# Designing a minibinder against Haloprofundus thioredoxin

Target, thioredoxin from Haloprofundus: MTVRLKDFYADWCGPCKTQDPILEELEADYGDVDFEKVNVDEEQDIANQYQVRSLPTLVVENDDGVVDRFVGVTQREDIEAALQEAGA

Starting design, an 86-residue minibinder: MRELIRRIRDLLEGEKDPRRFLERLREIIRDEEFIRIMKEHYPILLNMLVEEHSELSKMEEVSEEDVNDQRDILRHILKLLEELAQ

The predicted pose of the binder on its target:
């Protein structure tokens, strides 16, 4: 089971900067999870595909599809639970 | 486009009162040219501005801290619109 976390962000997004260190800690602990940063100004088609309407938005997914979705700054514990649900 | 850019710049530089800032920002958010350009080029940014503006407008009292994000978003919008006008 491949587990991926998509981090939808933009350079102008202040709360995204608060989210970044939380994701960096998780990435260090979850080496088998694919952490993907998606700049919504550069990847508008991907942001549209996932219907991202606000930032930050985190999408946890696996081979079966989207497992969980978070809008706004999300704490480590909630993200970890979603990663484990997805198979991490 | 030049007049919209001027209105946004004047608001950012000239309005210090949080309530009056929100009232004047409302006129920009309702501007048809602004909406059209933002929907075409920066729809997520537009949505965040409009949704936050709506929530703040419902508050009985607003502080400078409450509107700081709105000012930051609008500053970024101003920069983007200036680049489009080039």
């Amino acid at each position: 089971m491949t587990v991926r976390l998509k981090d939808f962000y933009a350079d102008w997004c202040g709360p995204c900067k608060t989210q970044d260190p939380i994701l960096e800690e998780l990435e260090a602990d979850y080496g088998d999870v694919d952490f993907e940063k998606v700049n919504v100004d550069e990847e508008q088609d991907i942001a549209n595909q996932y219907q991202v309407r606000s930032l930050p938005t985190l999408v946890v997914e696996n081979d079966d599809g989207v497992v969980d979705r978070f809008v706004g700054v999300t704490q480590r514990e909630d993200i970890e639970a979603a990663l484990q649900e997805a198979g991490a | 486009m030049r007049e919209l850019i001027r209105r946004i710049r004047d608001l950012l530089e000239g309005e210090k009162d949080p309530r009056r800032f929100l009232e004047r920002l409302r006129e920009i958010i309702r501007d048809e040219e602004f909406i059209r350009i933002m929907k075409e080029h920066y729809p997520i940014l537009l949505n965040m501005l409009v949704e936050e503006h709506s929530e703040l407008s419902k508050m009985e009292e607003v502080s400078e801290e409450d509107v700081n994000d709105q000012r930051d978003i609008l500053r970024h919008i101003l920069k983007l619109l200036e680049e489009l006008a080039q």

The site on the target comprises loop residues D11, W12, V40, D41, V52, R53, S54 and L55, with G14, P15, Q44 and A47 in helices. All structures and binding effects described here are computed predictions, not measurements. Each round makes one or more replacements in the binder and compares the result with the baseline, the best design up to that point.

## Binder helix 4 and its neighbors

Q: In round 1, is S54A predicted to cost us any binding?

A: No cost; predicted binding holds about level. The replacement removes a hydroxyl from binder helix 4, but neither version settles reliably on the target, so there are no contacts to interpret. The starting design remains the baseline.

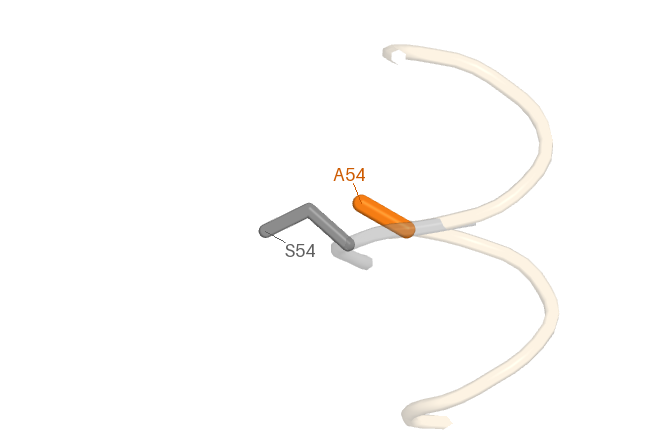
Binder replacement S54A, with the old side chain gray and the new one orange; target residues, blue in these close-ups, are too distant to appear. Here and below, any dashes link polar atoms that lie close in one sampled model; a bond that most other predictions lack is treated as absent in the text.

Q: In round 2, would you class I44V+L45R+M48E as affinity-enhancing, affinity-reducing or neutral?

A: Affinity-reducing, by prediction, so it is dropped. It shortens one hydrophobic side chain on helix 4 and exchanges two others for charged ones. That may spoil a nonpolar face, but the placement is uncertain before and after, and no single replacement can be blamed.

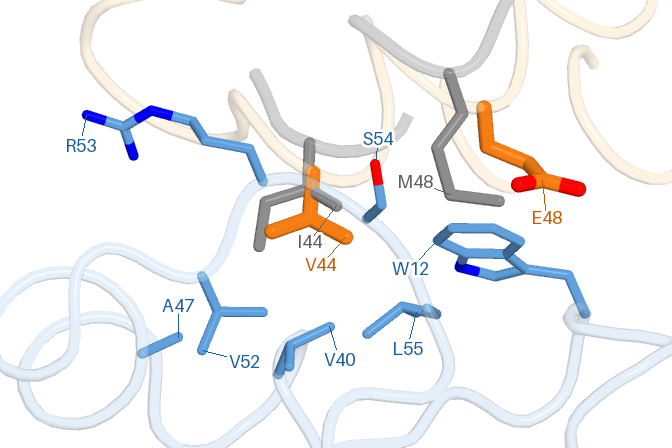
I44V and M48E with target W12, V40, A47 and V52 to L55.

Q: Might I44M, in round 3, be expected to bind more poorly?

A: Yes, poorer binding is expected, and I44 stays. A branched helix 4 side chain becomes a longer, more flexible one. With no dependable model of either complex, contacts cannot explain the loss.

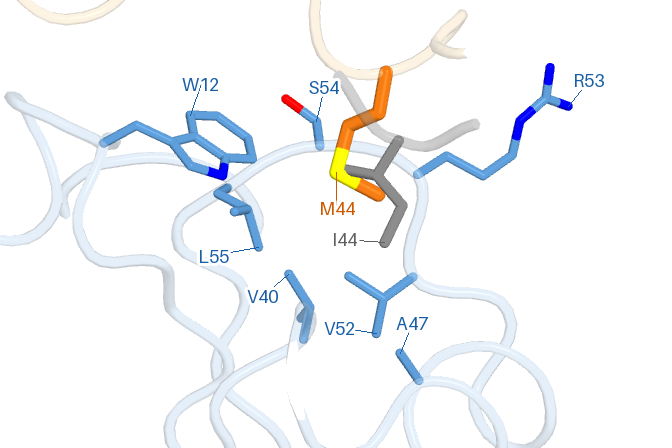
I44M with target W12, V40, A47 and V52 to L55.

Q: Does L45M, in round 4, cost us anything in modelled binding?

A: No, it gains modelled binding and becomes the baseline. The binder now takes up a credible position, with M45 on helix 4 resting against target W12. Methionine's flexible, sulfur-containing chain may fit the flat indole ring better than leucine's forked tip.

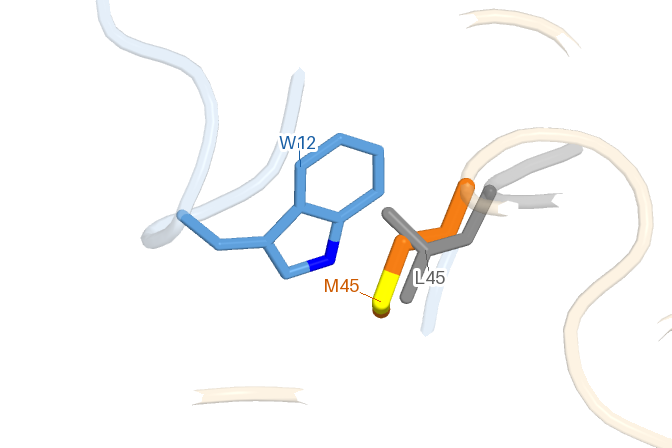
L45M beside target W12.

Q: Is Y42R, in round 5, affinity-enhancing, affinity-reducing or neutral?

A: Strongly affinity-enhancing in the prediction, and it is carried forward. Y42, in the binder loop before helix 4, has no lasting contact with the target. R42 lies against target D41 and forms a salt bridge with it, while binder I73 gains packing on target W12. The charge pair plausibly anchors the binder and helps seat helix 5.

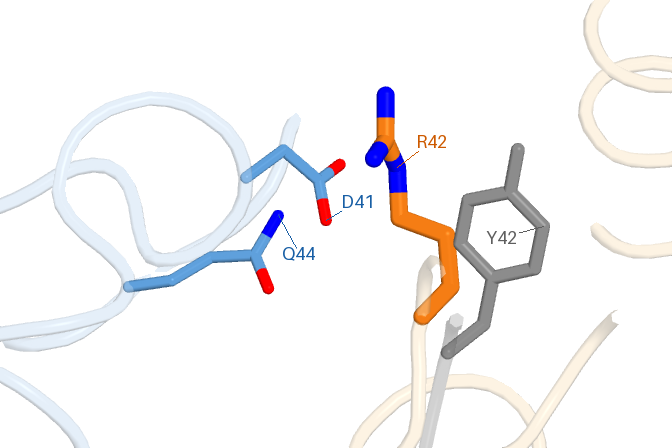
Y42R with target D41 and Q44.

Q: Should we expect I44K+M45Q+I73V, in round 6, to bind more poorly?

A: Yes, far poorer binding is expected, and the set is discarded. In the baseline, binder I44 nestles against target V40, V52, R53 and L55, while binder M45 and I73 touch target W12. The variant has no reliable docking position. Putting charged and polar groups on these largely nonpolar surfaces is a likely cause, though this round cannot separate the replacements.

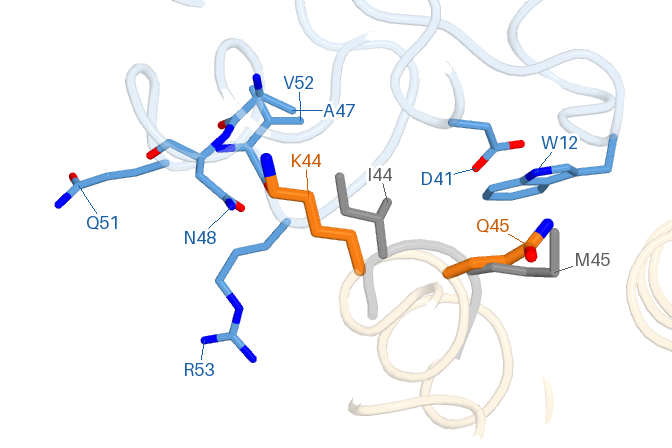
I44K and M45Q overlaid on the baseline's pose, with nearby target residues including W12, D41, V52 and R53.

Q: Is there a predicted binding cost to P43Y+M48Q+D69N in round 7?

A: Yes, predicted binding is lost, and the baseline stands. Binder P43 only grazes target Q44, whereas Y43 hydrogen-bonds to target N48. On helix 5, D69 skims target G14 and P15, whereas N69 bonds to the G14 backbone. Binder Q48 keeps M48's packing on target W12 and L55 and bonds to the L55 backbone, but loses target S54. Binder I44 also reaches W12.

New hydrogen bonds must repay the cost of shedding water, and these may not. Losing methionine's nonpolar surface or proline's rigidity could also matter.

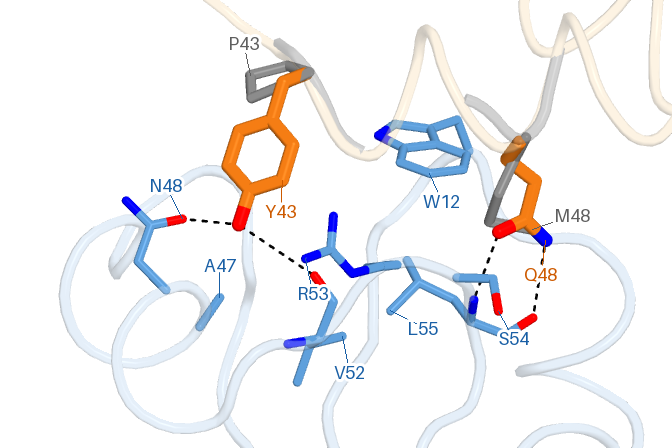
M48Q and P43Y with target W12, A47, N48 and V52 to L55.

Q: How would you classify M45R in round 8: affinity-enhancing, affinity-reducing or neutral?

A: Sharply affinity-reducing, as modelled, so M45 stays. Methionine packs on target W12, but with arginine the complex no longer has a well-defined arrangement. Arginine can stack on tryptophan in other settings; here, the result suggests little room for a bulky charged group.

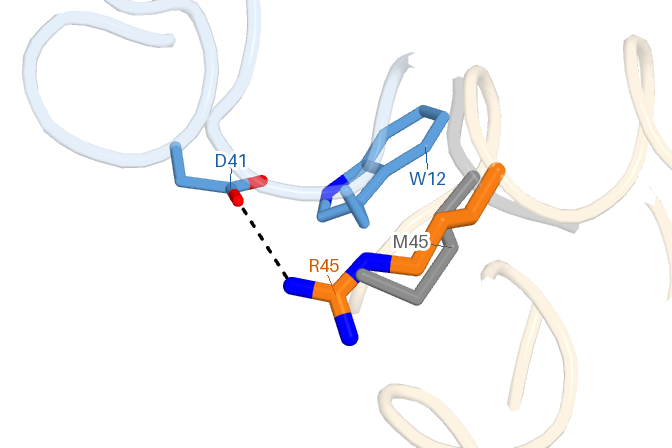
M45R with target W12 and D41.

Q: Might I44F, in round 9, be expected to weaken binding?

A: Yes, much weaker binding is expected, and it is set aside. Like isoleucine, F44 touches target V40, V52 and R53, but it trades L55 for W12. The rigid ring is probably the wrong shape for this patch, despite being hydrophobic.

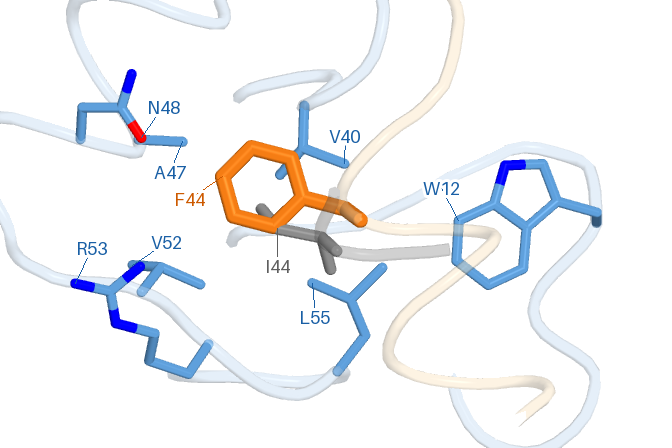
I44F with target residues including W12, V40, V52, R53 and L55.

## Binder helix 5 and the outlying positions

Q: Does E52D+S57V+H76E, in round 10, cost us predicted binding?

A: Yes, binding is predicted to fall, so the set is dropped. Binder positions 52 and 57, on helix 4, make no stable target contact before or after. On helix 5, E76 packs on target W12 as H76 does. Replacing a ring with an acid near target D11 may be unfavorable, but the contacts do not establish the cause.

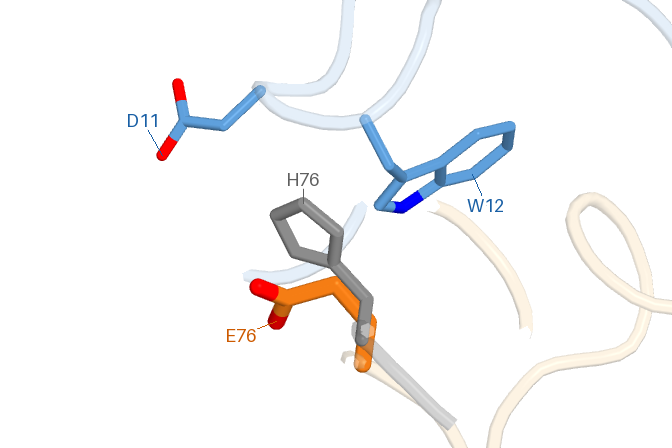
H76E with target D11 and W12.

Q: Does D72T+I77A, in round 11, count as affinity-enhancing, affinity-reducing or neutral?

A: Affinity-enhancing, by prediction, and both helix 5 replacements join the baseline. D72 only brushes target W12, while T72 packs against it. Threonine removes a charge and offers a methyl group, which should suit the indole. Binder position 77 stays out of steady contact, but the two replacements are tested only together, so neither earns sole credit.

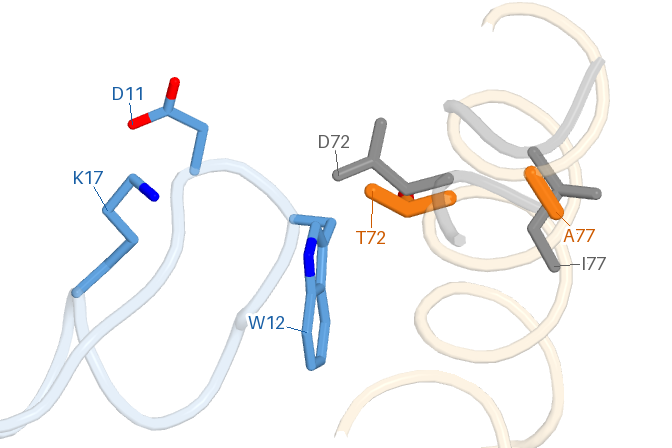
D72T and I77A with target D11, W12 and K17.

Q: Might E51K+S54A+H76Y, in round 12, be expected to bind more poorly?

A: No; it should bind better, and all three are carried forward. Binder H76 packs on target W12, and the larger ring of Y76 reaches target D11 as well. Binder positions 51 and 54 have no persistent target contact in either form. Tyrosine's wider coverage is a plausible explanation, and S54A alone is neutral in round 1, but a contribution from either helix 4 replacement remains possible.

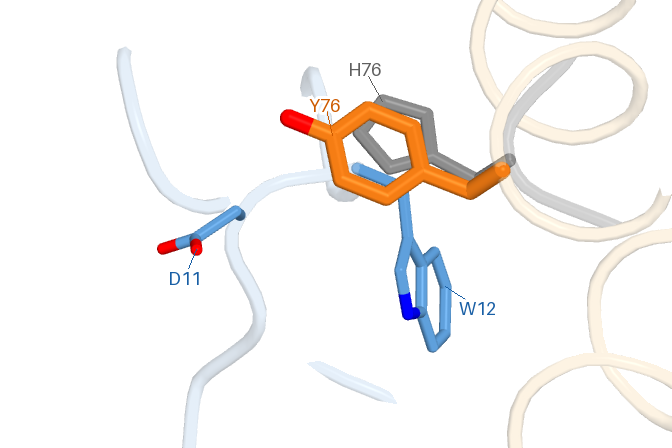
H76Y with target D11 and W12.

## The face opposite target W12, V40 and L55

Q: In round 13, does M45A carry a cost in computed binding?

A: Yes, a large computed loss, so M45 is retained. A45 still touches target W12, while binder Y76 gives up packing on target D11 and gains a hydrogen bond to target D41. Alanine's lone methyl probably leaves space that methionine fills, letting its neighbors shift.

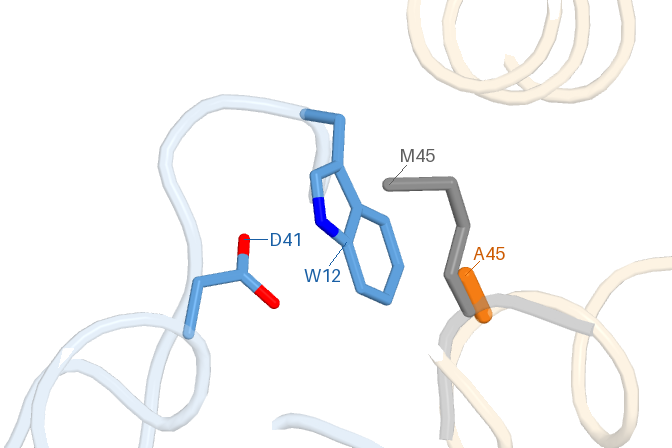
M45A with target W12 and D41.

Q: Which label fits I44E in round 14: affinity-enhancing, affinity-reducing or neutral?

A: Strongly affinity-reducing in the model, and it is discarded. E44 keeps contact with target V40, R53 and L55 and trades V52 for W12, but brings a negative charge close to target D41. Binder H41 loses its backbone hydrogen bond to target Q44, binder M48 exchanges target S54 for P15, and binder Y76 leaves target D11. Repulsion and charge burial likely unsettle the wider interface.

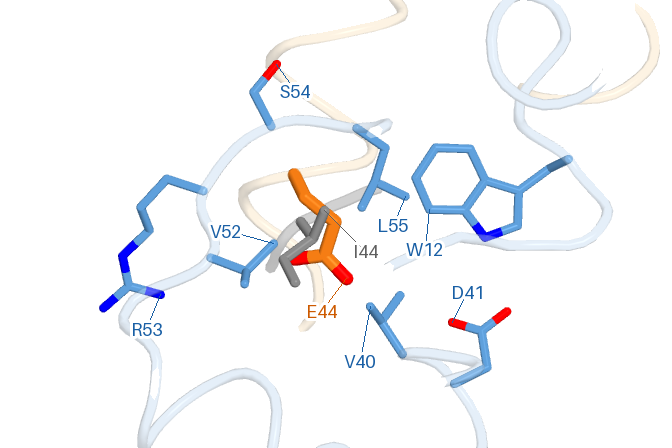
I44E with target W12, V40, D41 and V52 to L55.

Q: Would you expect poorer binding from H41Q+D69V+I73M in round 15?

A: Yes, poorer binding is expected, and the baseline is unchanged. Binder Q41, on helix 3, preserves the hydrogen bond to target Q44, which uses the binder's backbone. V69 loses D69's faint touch on target G14 and P15, and M73 packs on target W12 as I73 does. These small differences do not clearly explain the decline.

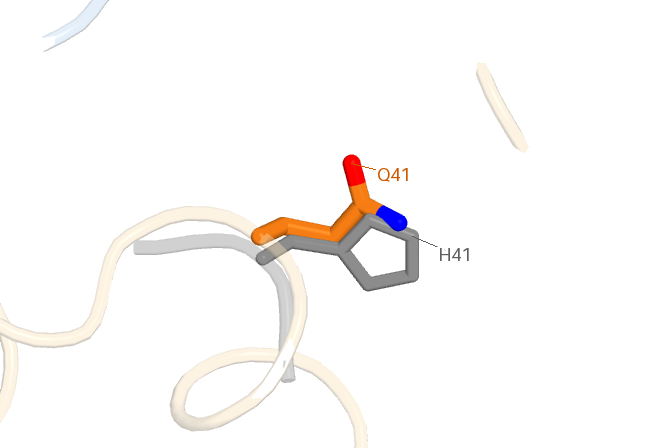
H41Q, with no target residue close enough to be drawn.

Q: Is I44V+N47Q, in round 16, predicted to cost any binding?

A: Yes, predicted binding drops, and neither replacement is kept. The shorter V44 holds target V40 and L55 but loses V52 and R53. Binder N47, on helix 4, hydrogen-bonds to the target R53 backbone, whereas the longer Q47 only packs against that residue. Binder P43 gains packing on target Q44, and binder T72 loses target W12. Either change in length could be responsible.

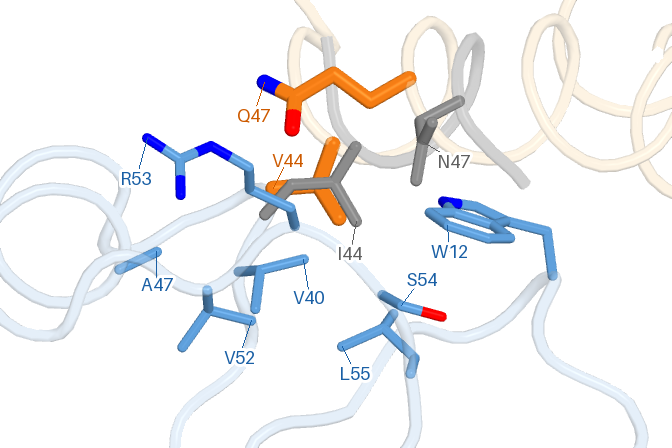
I44V and N47Q with target W12, V40, A47 and V52 to L55.

Q: Would you call I44L, in round 17, affinity-enhancing, affinity-reducing or neutral?

A: Strongly affinity-reducing, as predicted, so I44 remains. L44 touches target V40, R53 and L55 but misses V52. Leucine and isoleucine are the same size and differ in where they branch, which suggests that this patch is selective for shape.

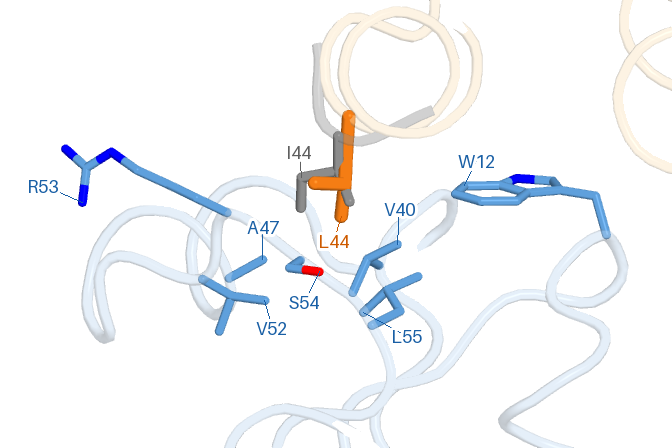
I44L with target W12, V40, A47 and V52 to L55.

Q: Might I73V, in round 18, be expected to bind more poorly?

A: No; binding should be similar, and the baseline keeps I73. V73 still packs on target W12, although binder T72 loses that contact. This tolerance suggests that the loss in round 6 comes mainly from I44K, M45Q or both.

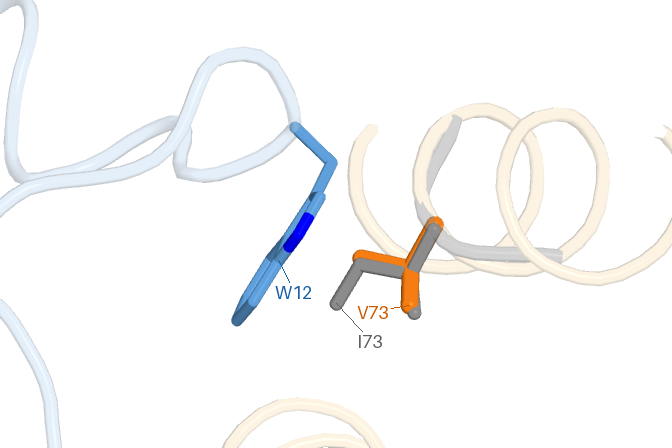
I73V beside target W12.

## What the target wants

The best design comes from round 12 and carries Y42R+L45M+E51K+S54A+D72T+H76Y+I77A. It is predicted to bind far better than the starting design, with a confidently modelled interface.

Its sequence: MRELIRRIRDLLEGEKDPRRFLERLREIIRDEEFIRIMKEHRPIMLNMLVKEHAELSKMEEVSEEDVNDQRTILRYALKLLEELAQ

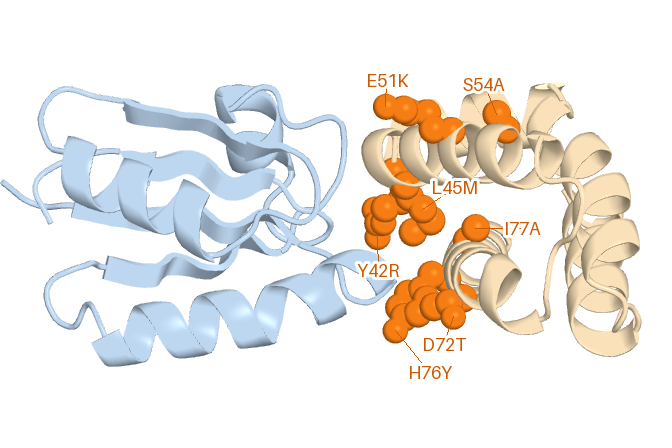
The final complex, with the target pale blue, the binder pale orange and the side chains that differ from the start as orange spheres.

The predictions favor surrounding target W12 with uncharged side chains: binder M45 and M48 from helix 4, and T72, I73 and Y76 from helix 5. Position 45 does best with methionine, while position 73 also accepts valine. Threonine at 72 and tyrosine at 76, which extends to target D11, have support only from combined replacements.

At binder position 44, the predictions favor isoleucine against target V40, V52, R53 and L55; every alternative tried, alone or in combination, fares worse. Around this core, they favor binder R42 paired with target D41, and the best design keeps hydrogen bonds from binder N47 to the target R53 backbone and from the binder H41 backbone to target Q44.

They disfavor charge at binder positions 44 and 45, a reshaped side chain at 44 and a tiny one at 45. Extra hydrogen bonds are no guarantee of better predicted binding, particularly when they come at the expense of nonpolar packing.